The surface this nanobody covers, on a deaminase from a Campylobacterota bacterium, is mostly helical. Tyrosines lie among lysines and aspartates, offering aromatic faces to pack against and charges of both signs.

Target sequence: MKFVTTSDAPAAIGPYSQAVIAHGLVYTSGQLGLLPNGELADSSAGKQMYQIMKNLYYILDTAGSQLTDVIKTTIYLEDMRDFEEMNEIYTYHFKEHKPARTTIAVRSLPMGVKIMIDCVALAHTNADFG

Starting nanobody: QVQLQESGGGLVQAGGSLRLSCAASGIISNIDYTAWYRQTPGKQRERIAIIKFTLDIEYVDSVKGRFTISRDDAKNTMYLQMNSLIPEDTAVYYCNLGIRRRGKDYEFWGRGTQVTVSS

Structure prediction before any mutation:
Amino acid sequence: MKFVTTSDAPAAIGPYSQAVIAHGLVYTSGQLGLLPNGELADSSAGKQMYQIMKNLYYILDTAGSQLTDVIKTTIYLEDMRDFEEMNEIYTYHFKEHKPARTTIAVRSLPMGVKIMIDCVALAHTNADFG
Amino acid sequence: QVQLQESGGGLVQAGGSLRLSCAASGIISNIDYTAWYRQTPGKQRERIAIIKFTLDIEYVDSVKGRFTISRDDAKNTMYLQMNSLIPEDTAVYYCNLGIRRRGKDYEFWGRGTQVTVSS
Repeated sequence: MKFVTTSDAPAAIGPYSQAVIAHGLVYTSGQLGLLPNGELADSSAGKQMYQIMKNLYYILDTAGSQLTDVIKTTIYLEDMRDFEEMNEIYTYHFKEHKPARTTIAVRSLPMGVKIMIDCVALAHTNADFG
Repeated sequence: QVQLQESGGGLVQAGGSLRLSCAASGIISNIDYTAWYRQTPGKQRERIAIIKFTLDIEYVDSVKGRFTISRDDAKNTMYLQMNSLIPEDTAVYYCNLGIRRRGKDYEFWGRGTQVTVSS
């Protein structure tokens, strides 16, 4: 079992890792629209969604994975009214790749953010993709 | 490795239009930004247009309203539509792309294409 850490995504500020690799799978923590320094990237859901996708990319890349290796996404919205904007940005990043997906609205999210996403992806040995 | 190749430059009369293309070869993921620069002899390269990772677009004032940057991700091609050209737009135009991977920044440049605007 391997623990994933990169300075290119927000550091873990509690008893968790940015991701864990086990049994050929990458499990990410819930990613928020924070810059790597922990500051909120923007108050808007759209800008937060772009930052989430960037944070996920760097965590997956560090884990020897990539967006096309993602098999499951879980999307937590503070308000379902942000669904369409989230979905447009999601589609832009995943393109033709279609992981299994759950989207739910929640009462609140950490730090008052509007969107949180975690994912599960296939892990490859680091040598397989350079 | 990523390679960028500009095309579409040439000679055009003032008031005319040109469309520059920048084809990217190689595997590109998670583009941090794409941009157009230009350079006149004896001057430093100037960034004239950029698409950020949020898809926000910025232009320098001298081209705002006349130039349009765009990108076709399916073709791995970036464009610069240049309208209402003036002699001051004469320069070598370079496309530029940035990515960050495994903690390192990578920046790629095209070879440039000459644009000459005659009066």

All structures and outcomes here are computed, and none has been tested in the laboratory. Residues are numbered sequentially along each chain, not by an antibody scheme.

Initially, Ser29 and Asn30 of the binder's CDR1 meet target Tyr57, while Asp32 pairs with target Lys54. In CDR2, Phe53, Thr54 and Leu55 lie against target Tyr50, and Asp56 pairs with target Lys47. Framework residues Arg71 and Asp73 hydrogen-bond to target Tyr92. In CDR3, Arg100 pairs with target Asp8, and Arg101 and Arg102 with target Asp61. Every mutation is made in the binder, and each variant is compared with the parent, the best design up to that point.

Asn30Val, Phe53Trp and Arg100Lys together sharply decrease predicted affinity. The original residues rest on target Tyr57, on Tyr50 and Lys54, and on Asp8 and Tyr58, respectively. The variant has no reliable binding pose, and with all three loops altered, no single mutation can be blamed.

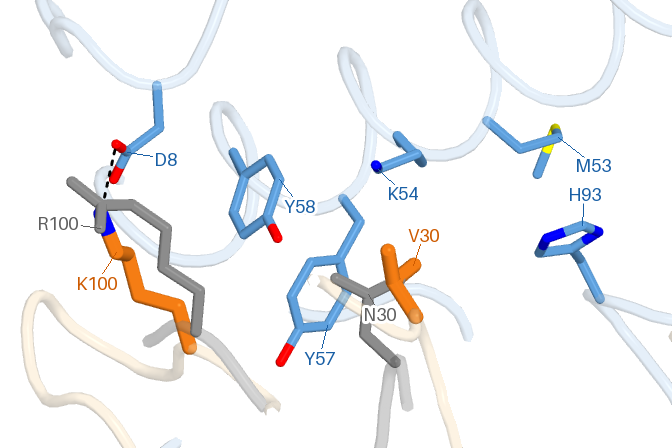
Arg100Lys and Asn30Val near target Asp8, Lys54, Tyr57 and Tyr58, with old side chains gray, new ones orange and target residues blue. Each close-up shows one of several predicted models, with close polar atoms joined by dashes; the text follows the consensus of the predictions, so the two can differ.

Gly103Asp is strongly disfavored by the calculation. The glycine only grazes target Asp8, and the variant cannot be placed with confidence. A carboxylate here may repel Asp8, or the loop may need the backbone freedom of glycine.

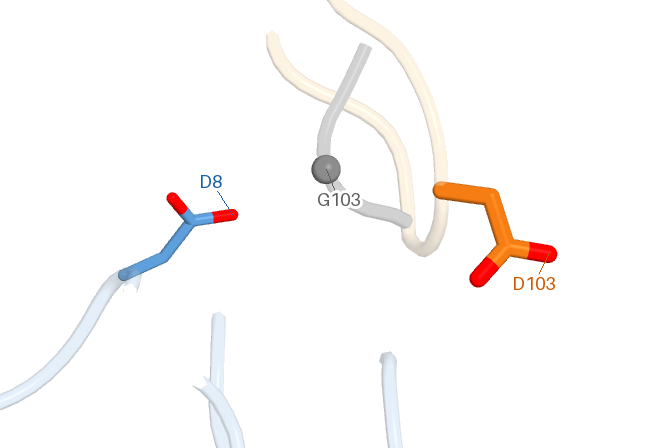
Gly103Asp beside target Asp8, with the variant laid onto the parent's pose.

With Asn30Ser, predicted affinity falls steeply. Asparagine packs against target Tyr57, whereas the serine variant finds no dependable pose. The smaller side chain plausibly covers too little of the ring.

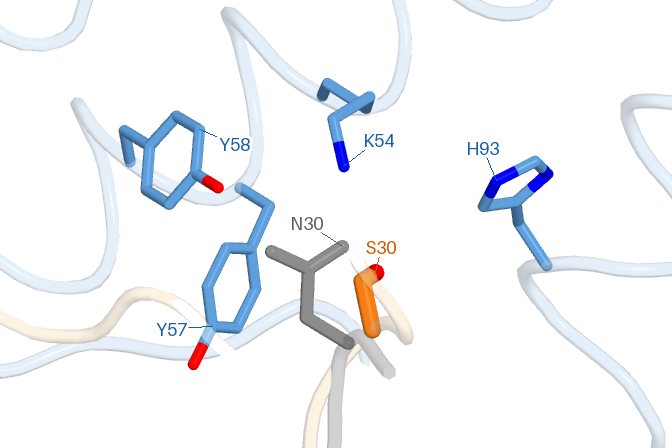
Asn30Ser among target Lys54, Tyr57, Tyr58 and His93.

Thr54Asp with Leu55Phe increases predicted affinity. Asp54 keeps the threonine's packing on target Lys47 and Tyr50 and adds a salt bridge to the lysine. Phe55, like the leucine, touches target Tyr50 and Tyr92, but offers them an aromatic ring. Binder Phe53 also gains contact with target Gln51. Either mutation could account for the gain, and both pass into the new parent.

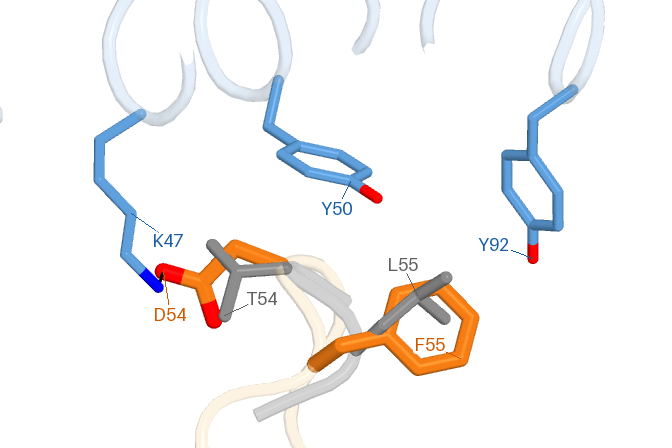
Thr54Asp and Leu55Phe with target Lys47, Tyr50 and Tyr92.

The calculation heavily disfavors Asp54Thr, Phe55Gly and Ile99Leu in combination, and gives no trustworthy pose. Threonine cannot form the salt bridge to target Lys47, and glycine leaves no side chain against target Tyr50 and Tyr92. Ile99 has no persistent target contact to lose. Since the starting design accommodates Thr54, the missing ring is a likelier cause, though it is not isolated.

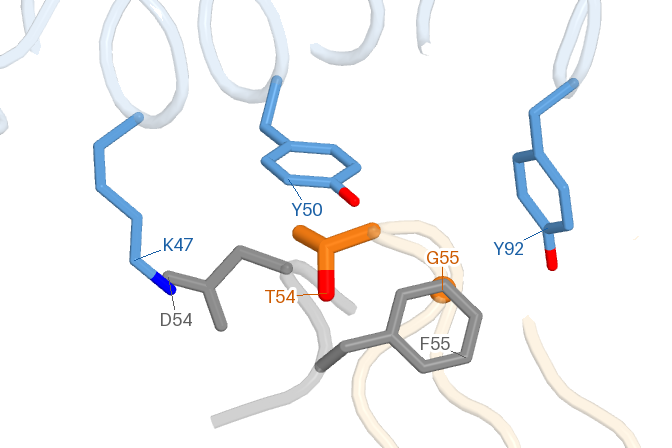
Asp54Thr and Phe55Gly with target Lys47, Tyr50 and Tyr92.

Predicted affinity rises with Asn30Phe, Asp32Glu and Asp54Ser. Where asparagine packed only on target Tyr57, Phe30 spreads across Lys54, Tyr57 and Tyr58 and gains a backbone hydrogen bond with Tyr57. Glu32 preserves the aspartate's salt bridge to target Lys54 and hydrogen bond to Tyr58. Ser54 gives up the bridge to target Lys47 but still touches Tyr50. In CDR3, Gly103 gains a backbone hydrogen bond with target Asp8, and Arg102 loses one with Asp61. The broader packing is an attractive explanation, but the mutations arrive together, and all three are carried forward.

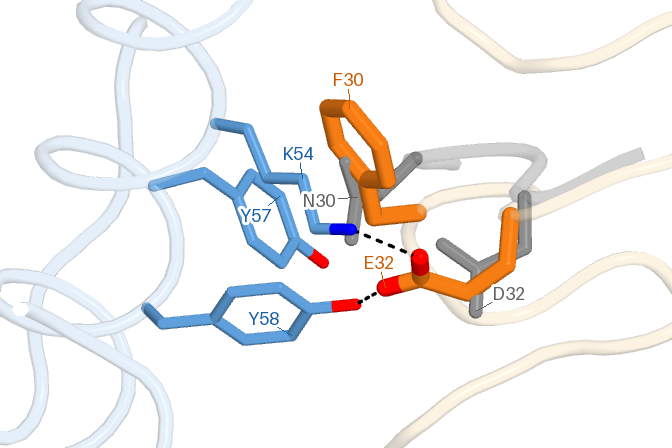
Asn30Phe and Asp32Glu against target Lys54, Tyr57 and Tyr58.

Arg102Pro causes a large decrease in predicted affinity. It removes a salt bridge to target Asp61, and no convincing pose remains. Proline also constrains the backbone, so a distorted CDR3 may matter more than the lost charge.

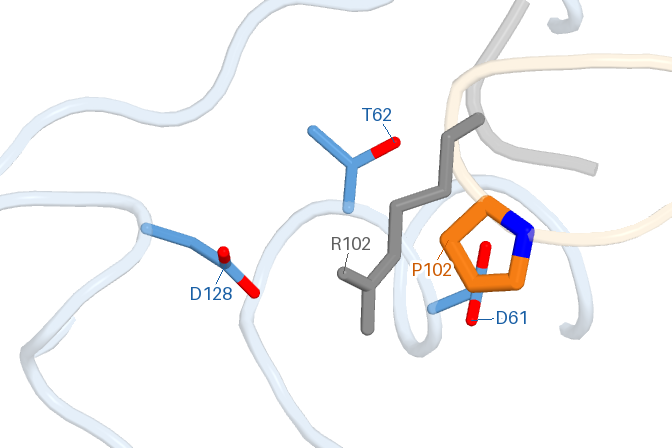
Arg102Pro near target Asp61, Thr62 and Asp128, with the variant laid onto the parent's pose.

A variant bearing Glu32Gln, Phe53Asn and Arg102His is strongly disfavored by the calculation. It neutralizes the partner of target Lys54, removes the ring lying on target Tyr50, Gln51 and Lys54, and offers target Asp61 a mostly uncharged histidine. Its placement is uncertain, and these effects cannot be separated.

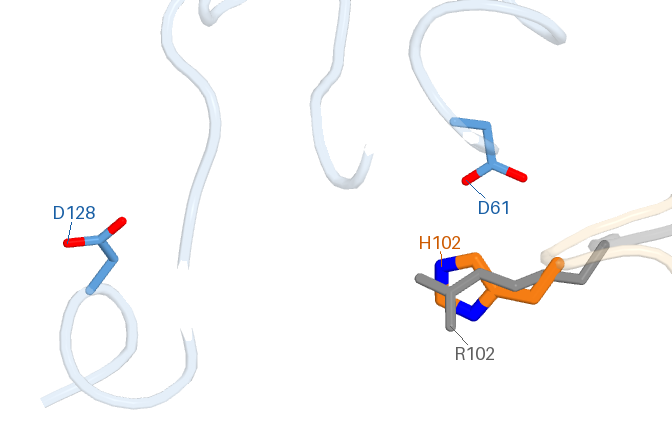
Arg102His near target Asp61 and Asp128.

Phe53Arg alone lowers predicted affinity greatly. In place of the ring's packing on target Tyr50, Gln51 and Lys54, arginine merely brushes Asp8, Leu35 and Lys54. The binder shifts, with Phe30 leaving target Tyr58 for Tyr50 and Met53. A positive charge probably makes a poor substitute for a flat, nonpolar surface next to a lysine.

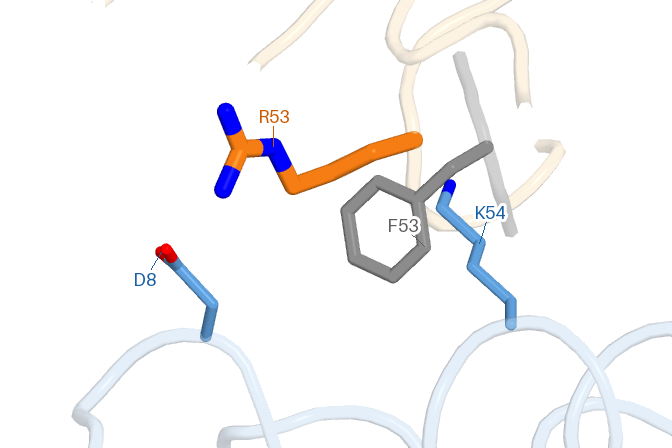
Phe53Arg with target Asp8 and Lys54, the parent laid onto the variant's pose.

For Gly103His, the predicted loss of affinity is large. Histidine hydrogen-bonds to target Asp8, as the glycine backbone did, but the binder moves: Phe30 loses target Tyr58 and Phe53 loses Tyr50. Since aspartate also fares poorly here, the position seems to need the small size or flexibility of glycine.

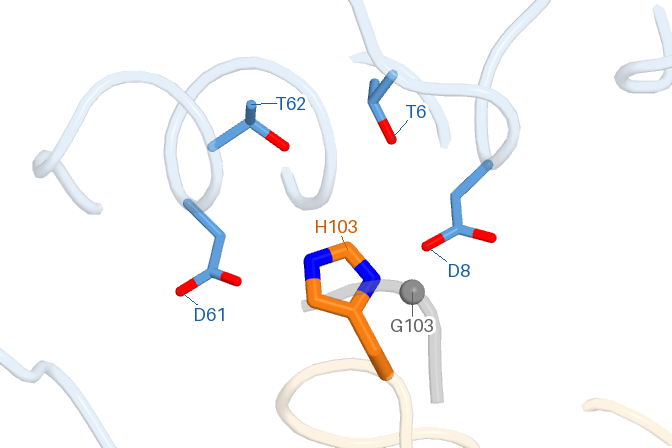
Gly103His among target Thr6, Asp8, Asp61 and Thr62.

Combining Ser29Glu, Ser54Leu and Phe55Trp sends predicted affinity far below the parent's. Ser29 had hydrogen-bonded to target Tyr57, Ser54 had touched Tyr50, and Phe55 had packed on Tyr50 and Tyr92. Each replacement is larger, so crowding is possible, but there is no reliable pose to confirm it.

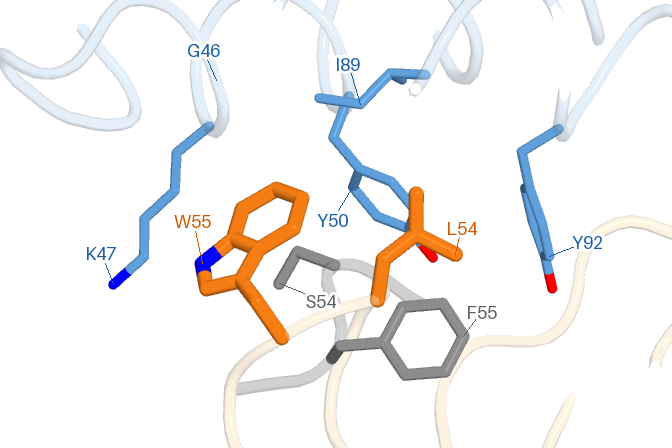
Phe55Trp and Ser54Leu near target Lys47, Tyr50, Ile89 and Tyr92.

Phe30Leu decreases predicted affinity. Leucine retains the packing on target Lys54, Tyr57 and Tyr58 and the backbone hydrogen bond, although binder Phe53 loses target Gln51. The contacts explain little, but a broad ring may fit these tyrosines more closely than a branched side chain.

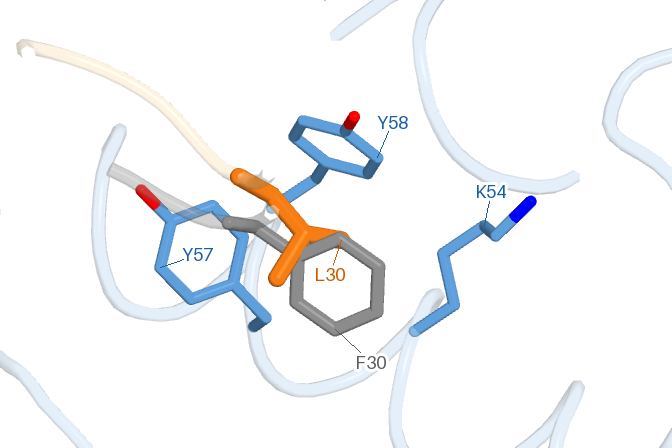
Phe30Leu against target Lys54, Tyr57 and Tyr58.

Ser29Gly is favored by the calculation. The serine's hydrogen bond to target Tyr57 disappears, leaving only a glancing contact. Meanwhile Arg102 recovers its backbone hydrogen bond with target Asp61, and Gly103 loses its bond with Asp8. These exchanges do not clearly explain the gain; perhaps glycine lets CDR1 settle more comfortably. This variant becomes the parent.

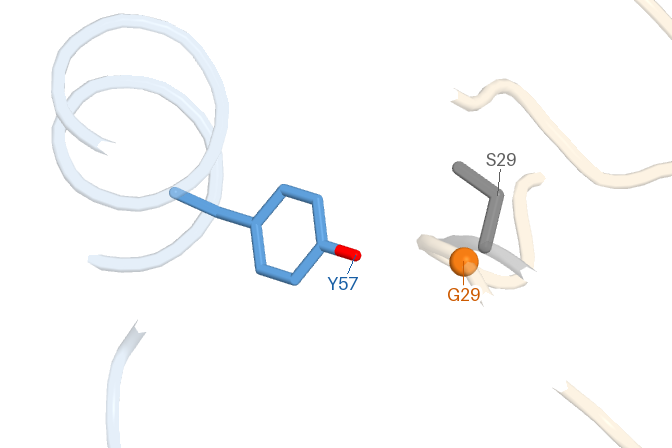
Ser29Gly beside target Tyr57.

Arg102Lys leaves predicted affinity essentially unchanged. Lysine keeps the backbone hydrogen bond with target Asp61 but not the salt bridge, which suggests that this ion pair contributes little. The parent retains arginine.

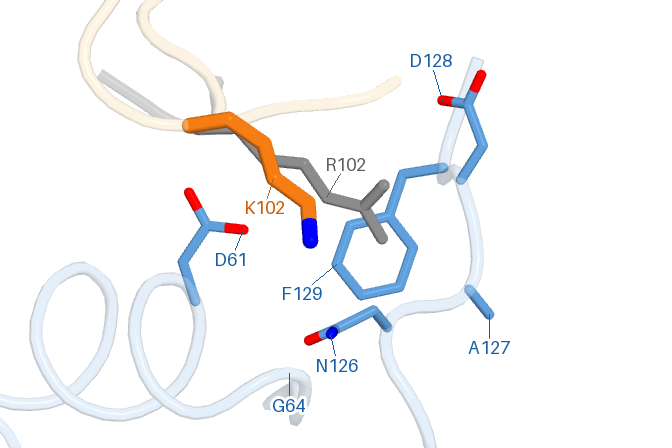
Arg102Lys near target Asp61, Asn126, Asp128 and Phe129.

When Arg100Glu, Arg102Lys and Gly103Gln are combined, predicted affinity drops sharply. Position 100, its charge reversed, abandons target Asp8 for Lys54 while staying on Tyr58. Lys102 leaves target Asp61 for Asp8 and Tyr58, and Gln103 hydrogen-bonds to target Asp8 and the Ser7 backbone. These new bonds come with a displaced binder, in which Phe30 and Glu32 both lose target Tyr58. As Lys102 alone is tolerated, suspicion falls on the other two mutations.

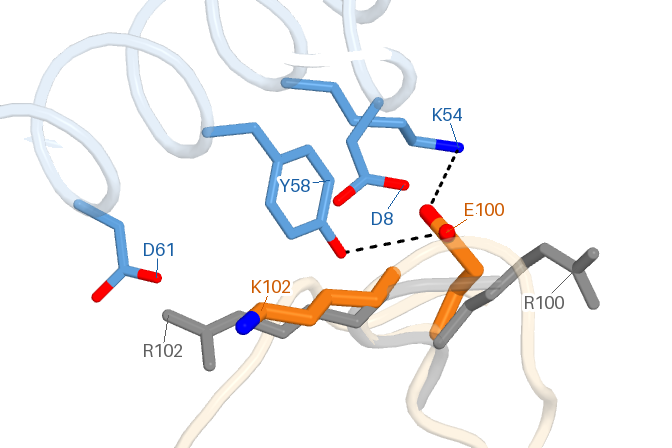
Arg100Glu and Arg102Lys with target Asp8, Lys54, Tyr58 and Asp61, the parent laid onto the variant's pose.

The pair Ser54Glu and Arg102Gln is heavily disfavored by the calculation. Serine packs on target Tyr50 and, in this parent, makes a backbone hydrogen bond with Lys47, whereas glutamate holds no lasting contact. Gln102 keeps only the backbone bond with target Asp61. The pose changes, and binder Asp56 loses its salt bridge to Lys47. Glutamate may be too long for a site that accepts aspartate, though the second mutation could contribute.

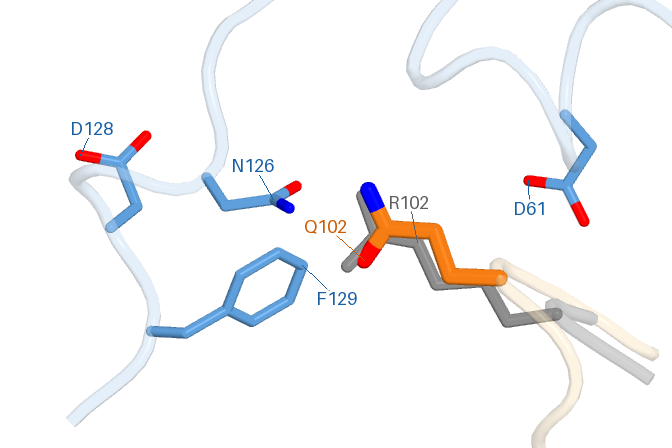
Arg102Gln near target Asp61, Asn126, Asp128 and Phe129.

Gly29Ser, Arg100Lys and Arg102Lys together reduce predicted affinity by a wide margin. Ser29 packs on target Tyr57, which glycine only grazed, and the lysines maintain the salt bridges to target Asp8 and Asp61. However, position 100 trades its packing on Asp8 and Tyr58 for a backbone hydrogen bond with Tyr58. The binder slides, pulling Phe30 off target Tyr58 and Phe53 off Tyr50 and Gln51. Arginine's flat guanidinium group may matter at position 100, but the variant also undoes the favorable Ser29Gly.

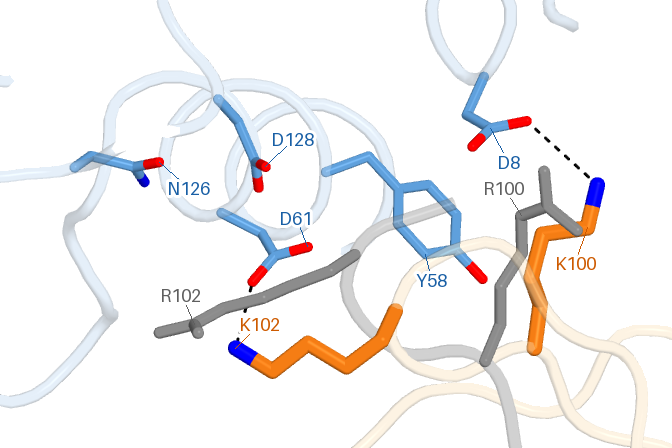
Arg100Lys and Arg102Lys near target Asp8, Tyr58, Asp61 and Asp128.

The best design overall carries Ser29Gly, Asn30Phe, Asp32Glu, Thr54Ser and Leu55Phe. Its predicted affinity is far higher than that of the starting nanobody, and its modelled interface is moderately confident.

Final nanobody: QVQLQESGGGLVQAGGSLRLSCAASGIIGFIEYTAWYRQTPGKQRERIAIIKFSFDIEYVDSVKGRFTISRDDAKNTMYLQMNSLIPEDTAVYYCNLGIRRRGKDYEFWGRGTQVTVSS

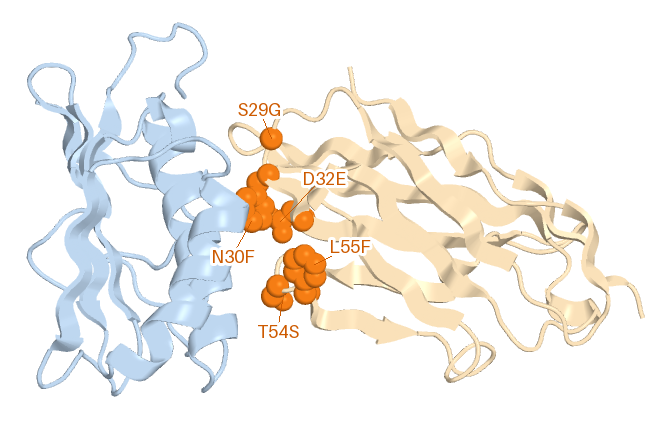
The whole final complex, with the target pale blue, the binder pale orange and side chains that differ from the start as orange spheres.

On this target, the predictions favor aromatic packing flanked by complementary charges. Binder Phe30 covers target Lys54, Tyr57 and Tyr58, Phe53 covers Tyr50, Gln51 and Lys54, and Phe55 meets Tyr50 and Tyr92, with framework Arg71 and Asp73 also engaging Tyr92. Acidic side chains at binder positions 32 and 56 answer target Lys54 and Lys47. Arg100 both pairs with target Asp8 and packs on Tyr58, while position 102 accepts arginine or lysine beside target Asp61. The calculation prefers glycine at binder positions 29 and 103, and the leading designs all have a short polar residue at 54.

The changes it disfavors individually are serine or leucine at 30, arginine at 53, proline at 102, and aspartate or histidine at 103. Bulk at 54, glycine or tryptophan at 55 and replacements for Arg100 also warrant caution, although they appear only in combinations. New polar contacts do not appear to compensate when the phenylalanines are drawn away from the target's tyrosines.